# A nanobody against a DUF5659 domain-containing protein

The target was a DUF5659 domain-containing protein from Methanospirillum: MNILKRKRTSKCTSGALVHEYTLSEPVDMSFIGLLGSFGSVEKKVMGDLVMFTFQKDEWFTLKGMSDDPIFYTTCQKSDSKAAEEFIDNLLTTYNNQQQEDGSGV

The starting nanobody, numbered straight along the chain like the target, was: DVQLQASGGGSVQAGGSLRLSCVASQNISDFYSMGWYRQVPGSQRERVALIASGLPYYAGSVEGRFTISRDNAKNSIYLQMNNLKPEDSAVYYCRAFNSNLYWGQGTQVTVSS

Modelled complex:
Amino acid sequence: MNILKRKRTSKCTSGALVHEYTLSEPVDMSFIGLLGSFGSVEKKVMGDLVMFTFQKDEWFTLKGMSDDPIFYTTCQKSDSKAAEEFIDNLLTTYNNQQQEDGSGV
Amino acid sequence: DVQLQASGGGSVQAGGSLRLSCVASQNISDFYSMGWYRQVPGSQRERVALIASGLPYYAGSVEGRFTISRDNAKNSIYLQMNNLKPEDSAVYYCRAFNSNLYWGQGTQVTVSS
Repeated sequence: MNILKRKRTSKCTSGALVHEYTLSEPVDMSFIGLLGSFGSVEKKVMGDLVMFTFQKDEWFTLKGMSDDPIFYTTCQKSDSKAAEEFIDNLLTTYNNQQQEDGSGV
Repeated sequence: DVQLQASGGGSVQAGGSLRLSCVASQNISDFYSMGWYRQVPGSQRERVALIASGLPYYAGSVEGRFTISRDNAKNSIYLQMNNLKPEDSAVYYCRAFNSNLYWGQGTQVTVSS
């Protein structure tokens, strides 16, 4: 799973910035499960789909849907670098777990 | 309190075309994304097409045949479905996403050989 595009949206919430992340593959339940080891995850099951909201402390929110190749982040402008570093670490961790079956690449 | 009204379903022979419409009760620019999903009885609901702030996304099975579009002035999204196949037969649902997830009622598409 790689970031194909990051775009600041026109949406703002009390001075917080919202970014749209386009991914190389859909969000799966393994990704949503991994978020739970970094912070709190609230899930809402809607048939076969899961809406999730991840909170890291009080400074960072990540929202999305299972099977969507997009998620959205919310943080203050001053936290933008920390948010990018967190997302990079999250994706690295996810990618390493997906390679545990011995494919090697 | 968002309402989504889907329409445009029907019966068509294979190779035919249909255009689905979804009208929202509020400005669609207020959503992060909107899209079309479909479901056959006994199967999971699957993403057909998704439109956000950038380029649209399509399921591989419909790419090149289906086109999602947005008309902000009419608070609507559309799905142009060309070269329809029997495997495209399903109930099609409109979805909108912001802080919440909203679904329209389904519209039936039936493609006969």

Every structure and binding effect described here came from computation, and none was measured.

## CDR2 and the CDR3 flank

We began with G54R, which was predicted to destabilize the complex severely. In the template, our best design at any given point, G54 only grazed the target's K5 and E20. The mutant had no reliable pose, so we could only infer that a long side chain fitted poorly where glycine had been.

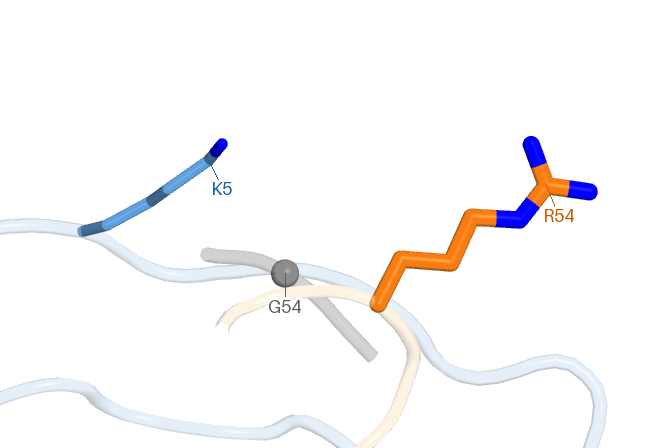
G54R beside the target's K5, with the old side chain in gray, the new one in orange and target residues in blue. Throughout, dashed lines are the polar contacts of just the one model drawn; a bond that most other predictions lack is treated as absent in the text.

L50F+G54M also brought a large predicted destabilization. The binder's L50 had packed against the target's I70, and no dependable pose emerged with the larger residues. Crowding was plausible at either position.

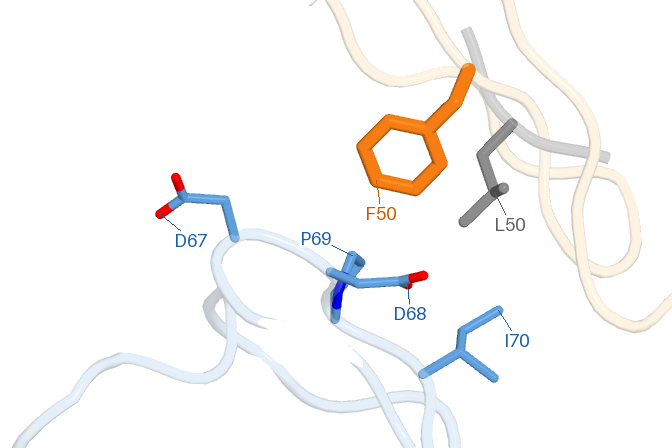
L50F with the target's D67, D68, P69 and I70.

L101K, in CDR3, was predicted to destabilize the complex greatly. The leucine had rested on the target's M46 and M65. The mutant could not be placed with confidence, perhaps because those nonpolar methionines offered nothing to a charged amine.

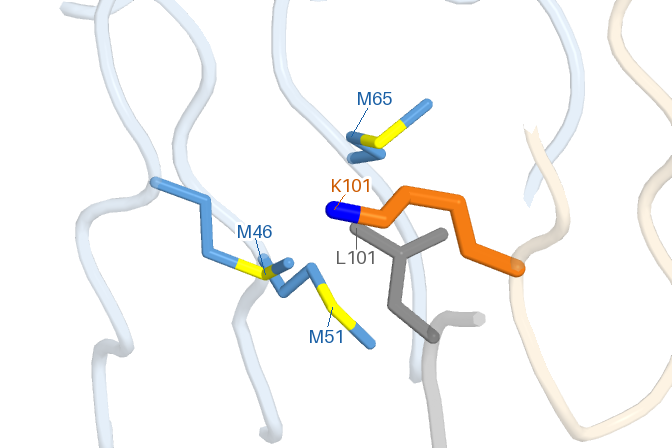
L101K with the target's M46, M51 and M65.

## CDR1 and the surface around the target's Y72

For S33Q, the prediction was a less stable complex. The serine had made only glancing contact with the target's Y72, and glutamine left the pose uncertain. These contacts did not explain the loss, although room may have been short.

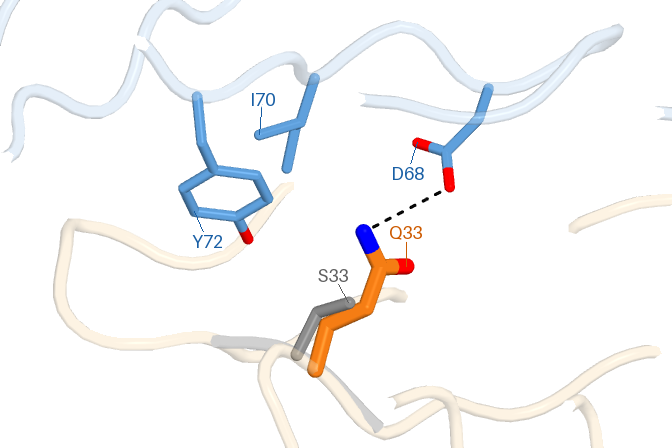
S33Q near the target's D68, I70 and Y72.

F31W+Y32I+R95T was likewise predicted to destabilize the complex. The binder's F31 had brushed the target's K11, while Y32 had packed on K11 and Y72 and hydrogen-bonded to Y72 through its backbone. The binder's R95 had formed a salt bridge with the target's D68, which threonine could not do. With no trustworthy pose, we could not divide the blame.

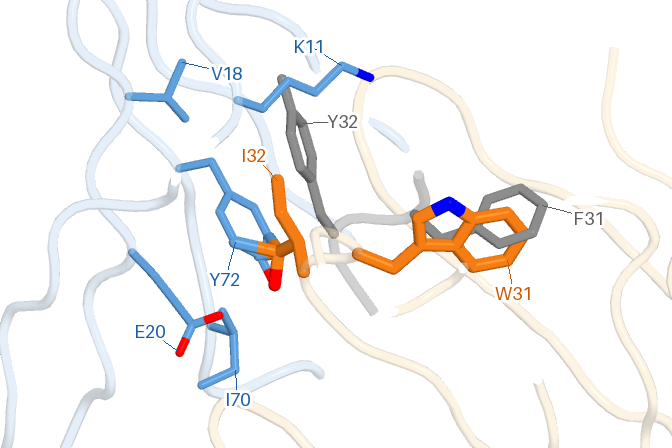
Y32I and F31W with the target's K11, V18, E20, I70 and Y72.

With F31I+L101I, predicted stability fell, and the pose was again unresolved. Isoleucine kept position 101 nonpolar, but its branching may have suited the target's M46 and M65 less well. Losing the ring at position 31, near the target's K11, could also have mattered.

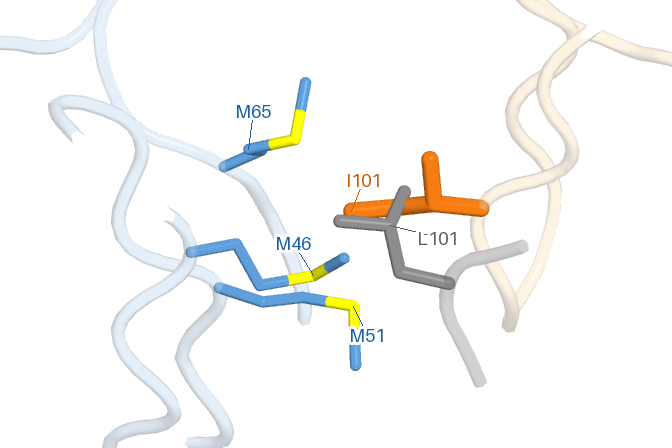
L101I with the target's M46, M51 and M65.

Y32D was predicted to stabilize the complex greatly, and it became the template. Where tyrosine had lain against the target's K11 and Y72, aspartate packed on E20, I70 and Y72 and hydrogen-bonded to Y72. The whole pose shifted. The binder's S33 gained a hydrogen bond to the target's D68, and its framework Y37 switched from D68 to the side chain and backbone of D67. Meanwhile, the binder's S29 lost its bond to K11, and R47 lost its bond to the D67 backbone.

The aspartate sat close to the like charge of the target's E20, so the gain probably came from a small polar residue allowing this new seating.

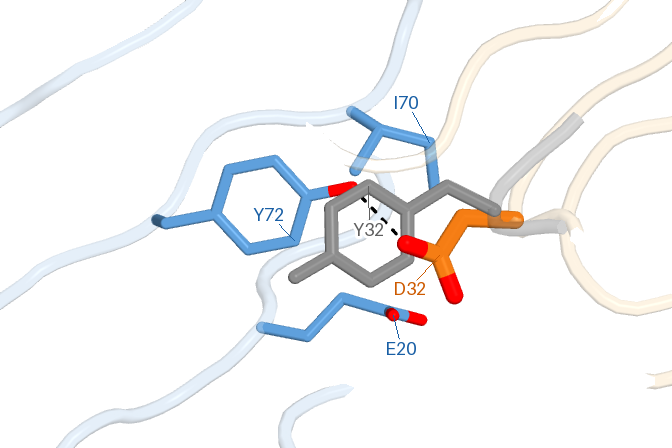
Y32D with the target's E20, I70 and Y72, the old binder laid onto the new pose.

## CDR2 along the target's E20 to E25 stretch

S53W gave a sharply destabilized complex in the prediction. The binder's serine had hydrogen-bonded to the target's E20 and T22 and, through its backbone, to K5. No credible pose remained with tryptophan, which was probably too large for that polar niche.

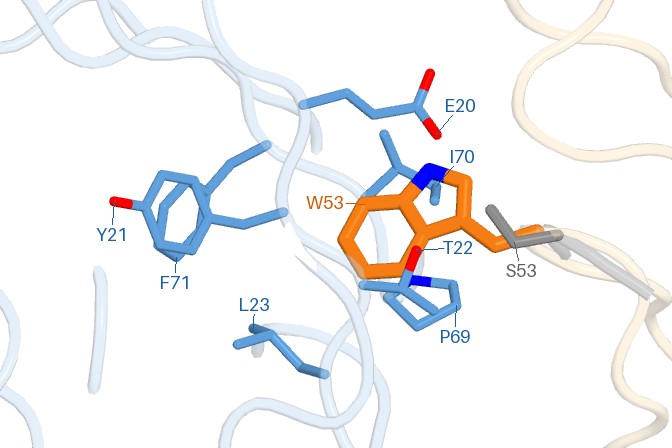
S53W with the target's E20, T22, L23, P69 and I70, the mutant laid onto the template's pose.

A large destabilization was also predicted for S33V+Y57H, which had no settled pose. Valine lacked the hydroxyl that the binder's S33 had offered the target's D68. Histidine shortened the reach of Y57, which had bonded to the backbone of the target's L23 and packed on E25 and P69. Either loss could have been responsible.

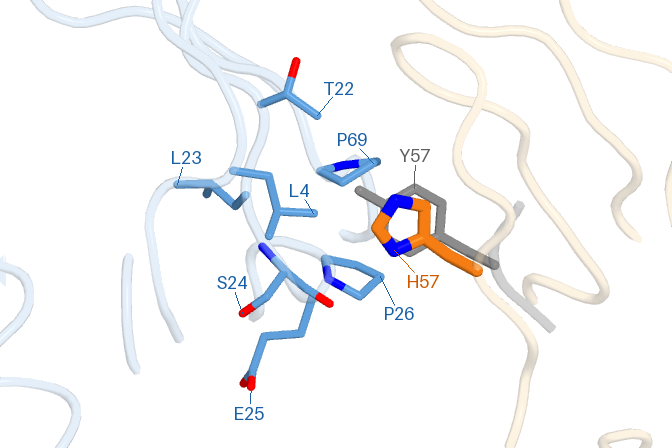
Y57H with the target's T22, L23, S24, E25 and P69.

## The CDR3 tip

S99K left the predicted stability essentially unchanged, so we kept the template. The serine had been in faint contact with the target's M51 and Y72. Lysine packed against Y72, but the added contact brought no evident benefit.

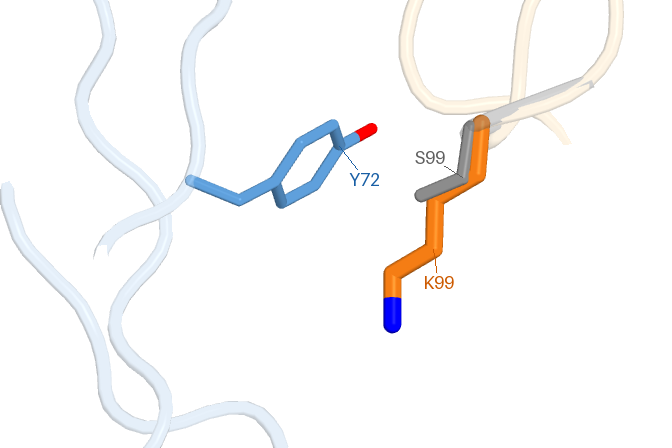
S99K beside the target's Y72.

At the same position, S99G was predicted to stabilize the complex and was carried forward. Glycine made a backbone hydrogen bond to the target's Y72. Since serine and lysine had fared alike, the useful part here seemed to be the main chain, which glycine may have freed to approach the tyrosine.

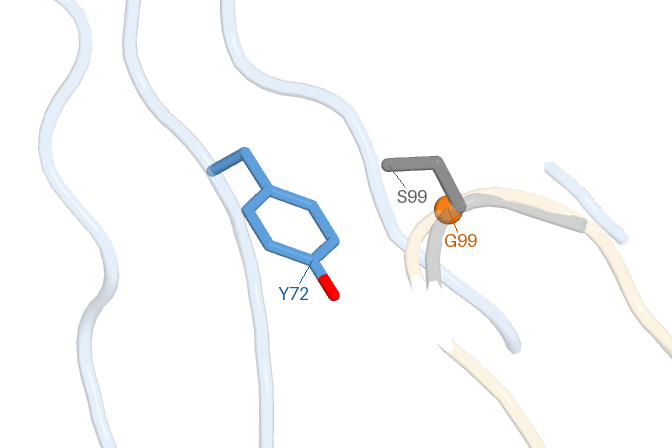
S99G beside the target's Y72.

## CDR2 between the target's L4 and its D67 loop

L50W was predicted to destabilize the complex heavily. In this template, the leucine only skimmed the target's D67, D68 and P69. Tryptophan packed on D67 and hydrogen-bonded to its backbone, and the binder's Q44 and R47 gained contacts with the target's G47 and D48, respectively. But the binder's D32 lost its hold on I70 and Y72, forming a salt bridge with the target's K7 instead. The bulky ring apparently won local contacts at the expense of more valuable ones in CDR1.

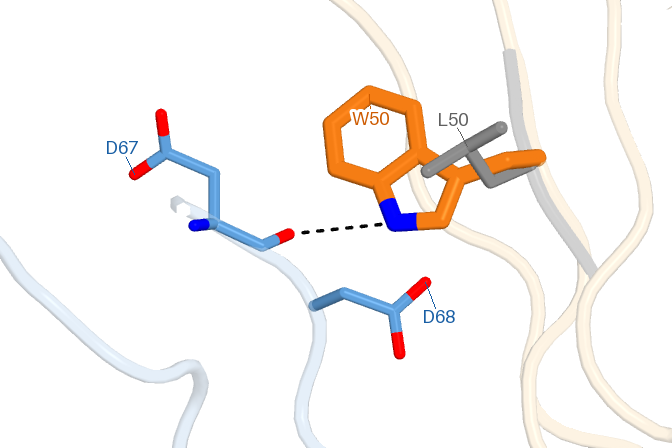
L50W with the target's D67 and D68, the old binder laid onto the new pose.

For L55R, the computed destabilization was large as well. Arginine still packed on the target's L4, as leucine had, yet the binder's G99 lost its bond to Y72 and its L101 lost contact with the target's L49. A charge may have suited the nonpolar L4 poorly, though that did not readily explain the losses in CDR3.

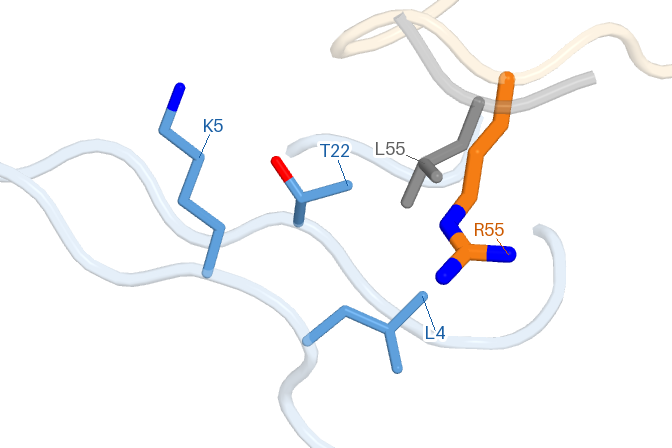
L55R with the target's L4, K5 and T22.

A52T was predicted to make the complex far less stable. The binder's alanine had nestled against the target's P69 and I70, and threonine yielded no convincing pose. That nonpolar spot may have had room for little more than a methyl group.

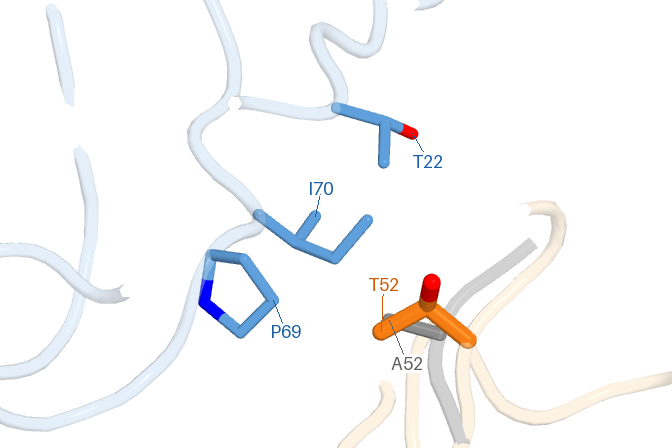
A52T with the target's T22, P69 and I70, the mutant laid onto the template's pose.

The prediction for S53N+N98D was destabilization. Asparagine at 53 hydrogen-bonded to the target's E20 and T22, but lacked serine's backbone bond to K5 and its packing on T22. At binder position 98, a backbone bond to the target's K11 gave way to a marginal contact with Y72. Both sites lost something, and we could not separate their effects.

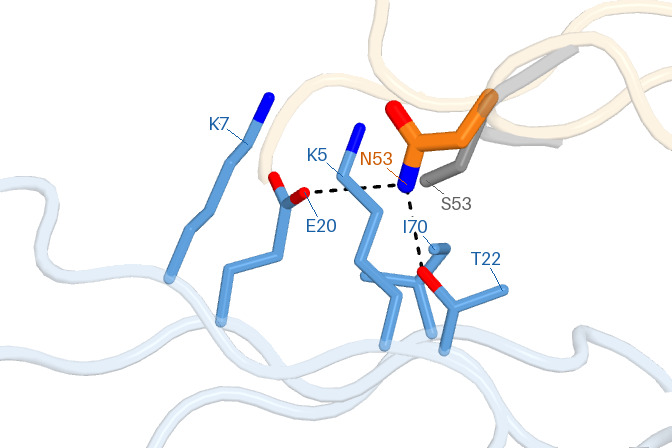
S53N with the target's K5, K7, E20, T22 and I70.

## The surface around the target's D68 and I70

S29D+D32S+F97Y was predicted to stabilize the complex and became the template. Binder position 29 had no steady contact before or after. D32 had by now formed a salt bridge with the target's K11, but still sat near E20. Serine gave up that bridge and hydrogen-bonded to E20, while keeping the bond to Y72 and the packing on I70. Tyrosine at 97 packed on the target's M65, D68 and Y72 as phenylalanine had, and touched I70 in place of G64.

Turning a repulsion into a hydrogen bond was an attractive explanation, but none of these changes was tested alone.

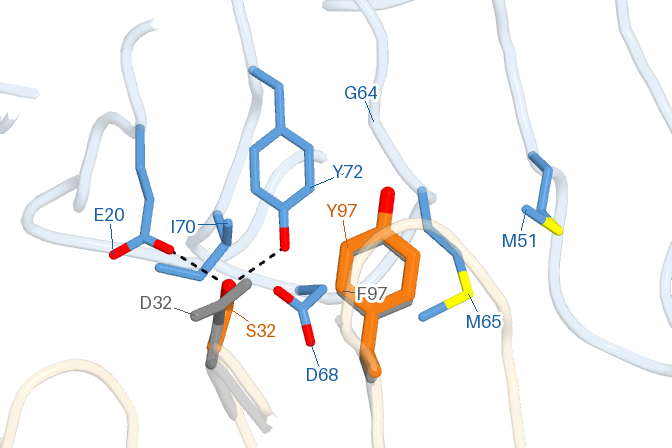
F97Y and D32S with the target's E20, M65, D68, I70 and Y72.

R95M+Y97S+L101F was predicted to destabilize the complex markedly. Methionine lost the salt bridge to the target's D68 and hardly met either D68 or M65. Serine at 97 hydrogen-bonded to the target's Y72 but gave up the ring's broad packing. Phenylalanine at 101 lay on the target's M51, G64 and M65, leaving L49.

The pose shifted, and the binder's S32 lost I70 and Y72 while its Y37 lost the bond to the D67 backbone. Fresh contacts from the binder's Y37, R45 and S53 evidently did not compensate.

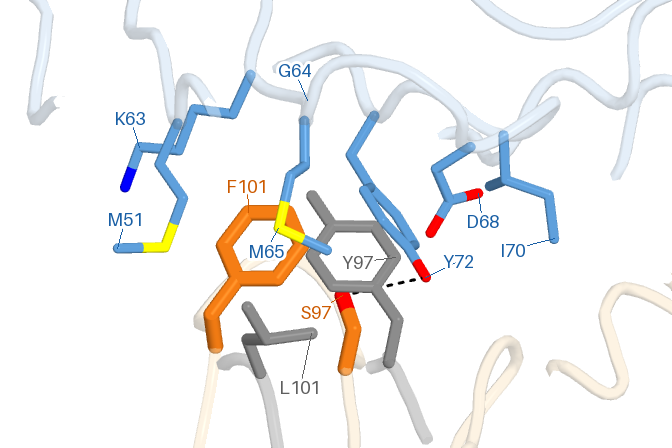
Y97S and L101F with the target's M51, G64, M65, D68, I70 and Y72.

L55F+R95K made the complex more stable in the prediction, and we adopted it. Phenylalanine packed on the target's L4 as leucine had, and lysine preserved the salt bridge to D68. The binder's Y57 gained packing on the target's S24, while S53 lost its contacts with K5. Each change kept its position's chemistry, and the contacts did not reveal which one helped.

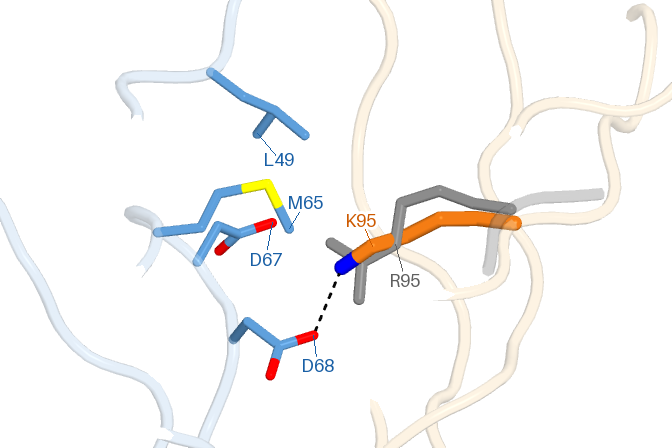
R95K with the target's L49, M65, D67 and D68.

S33R+L50D+F55L led to a large predicted destabilization, with no reliable pose. Arginine replaced the small serine bonded to the target's D68, aspartate brought negative charge near D67 and D68, and leucine replaced the ring on L4. Because earlier templates had accommodated L55, crowding at 33 or repulsion at 50 seemed likelier causes.

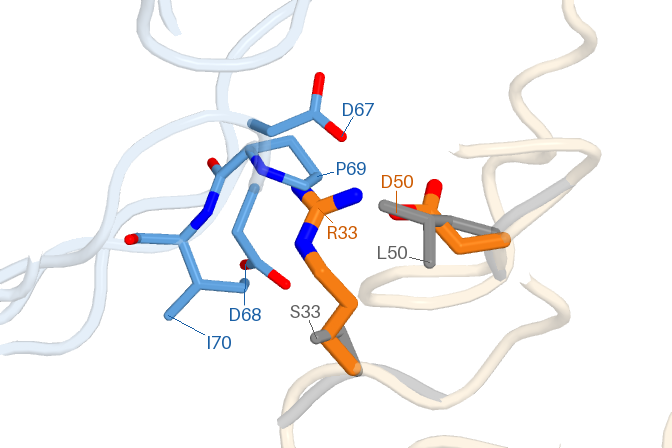
S33R and L50D with the target's D67, D68, P69 and I70, the mutant laid onto the template's pose.

## What this target wanted from a binder

The best design overall carried S29D+Y32S+L55F+R95K+F97Y+S99G. It had a confidently modelled interface and was predicted to form a far more stable complex than the starting nanobody.

Its sequence was: DVQLQASGGGSVQAGGSLRLSCVASQNIDDFSSMGWYRQVPGSQRERVALIASGFPYYAGSVEGRFTISRDNAKNSIYLQMNNLKPEDSAVYYCKAYNGNLYWGQGTQVTVSS

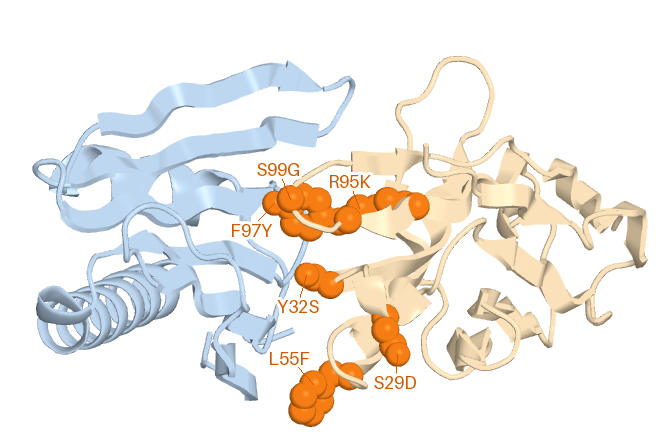
The whole final complex, with the target in pale blue, the binder in pale orange and side chains that differ from the start as orange spheres.

In CDR1, the predictions favored small polar residues: serine at 32 to bond with the target's E20 and Y72, and serine at 33 for D68. In CDR3, they favored a positive charge at 95 for D68, an aromatic ring at 97 across M65, I70 and Y72, glycine at 99, and leucine at 101 against L49 and M65. The preferences at 95 and 97, and for serine over aspartate at 32, rested on combined changes.

In CDR2, they favored alanine at 52 against the target's I70, serine at 53 on T22, glycine at 54, a hydrophobic residue at 55 on L4, and tyrosine at 57 along L23 to E25. The framework contributed too, although these positions were never varied: the binder's Y37 and R47 held the target's D67, its Q44 and R45 met D48, and W103 packed on L49.

The predictions argued against added bulk at binder positions 33, 50, 52, 53 and 54, positive charge at the nonpolar contacts made by 55 and 101, and probably any loss of the salt bridge at 95. New contacts were of little predicted value when they came at the cost of the hold on the target's I70 and Y72.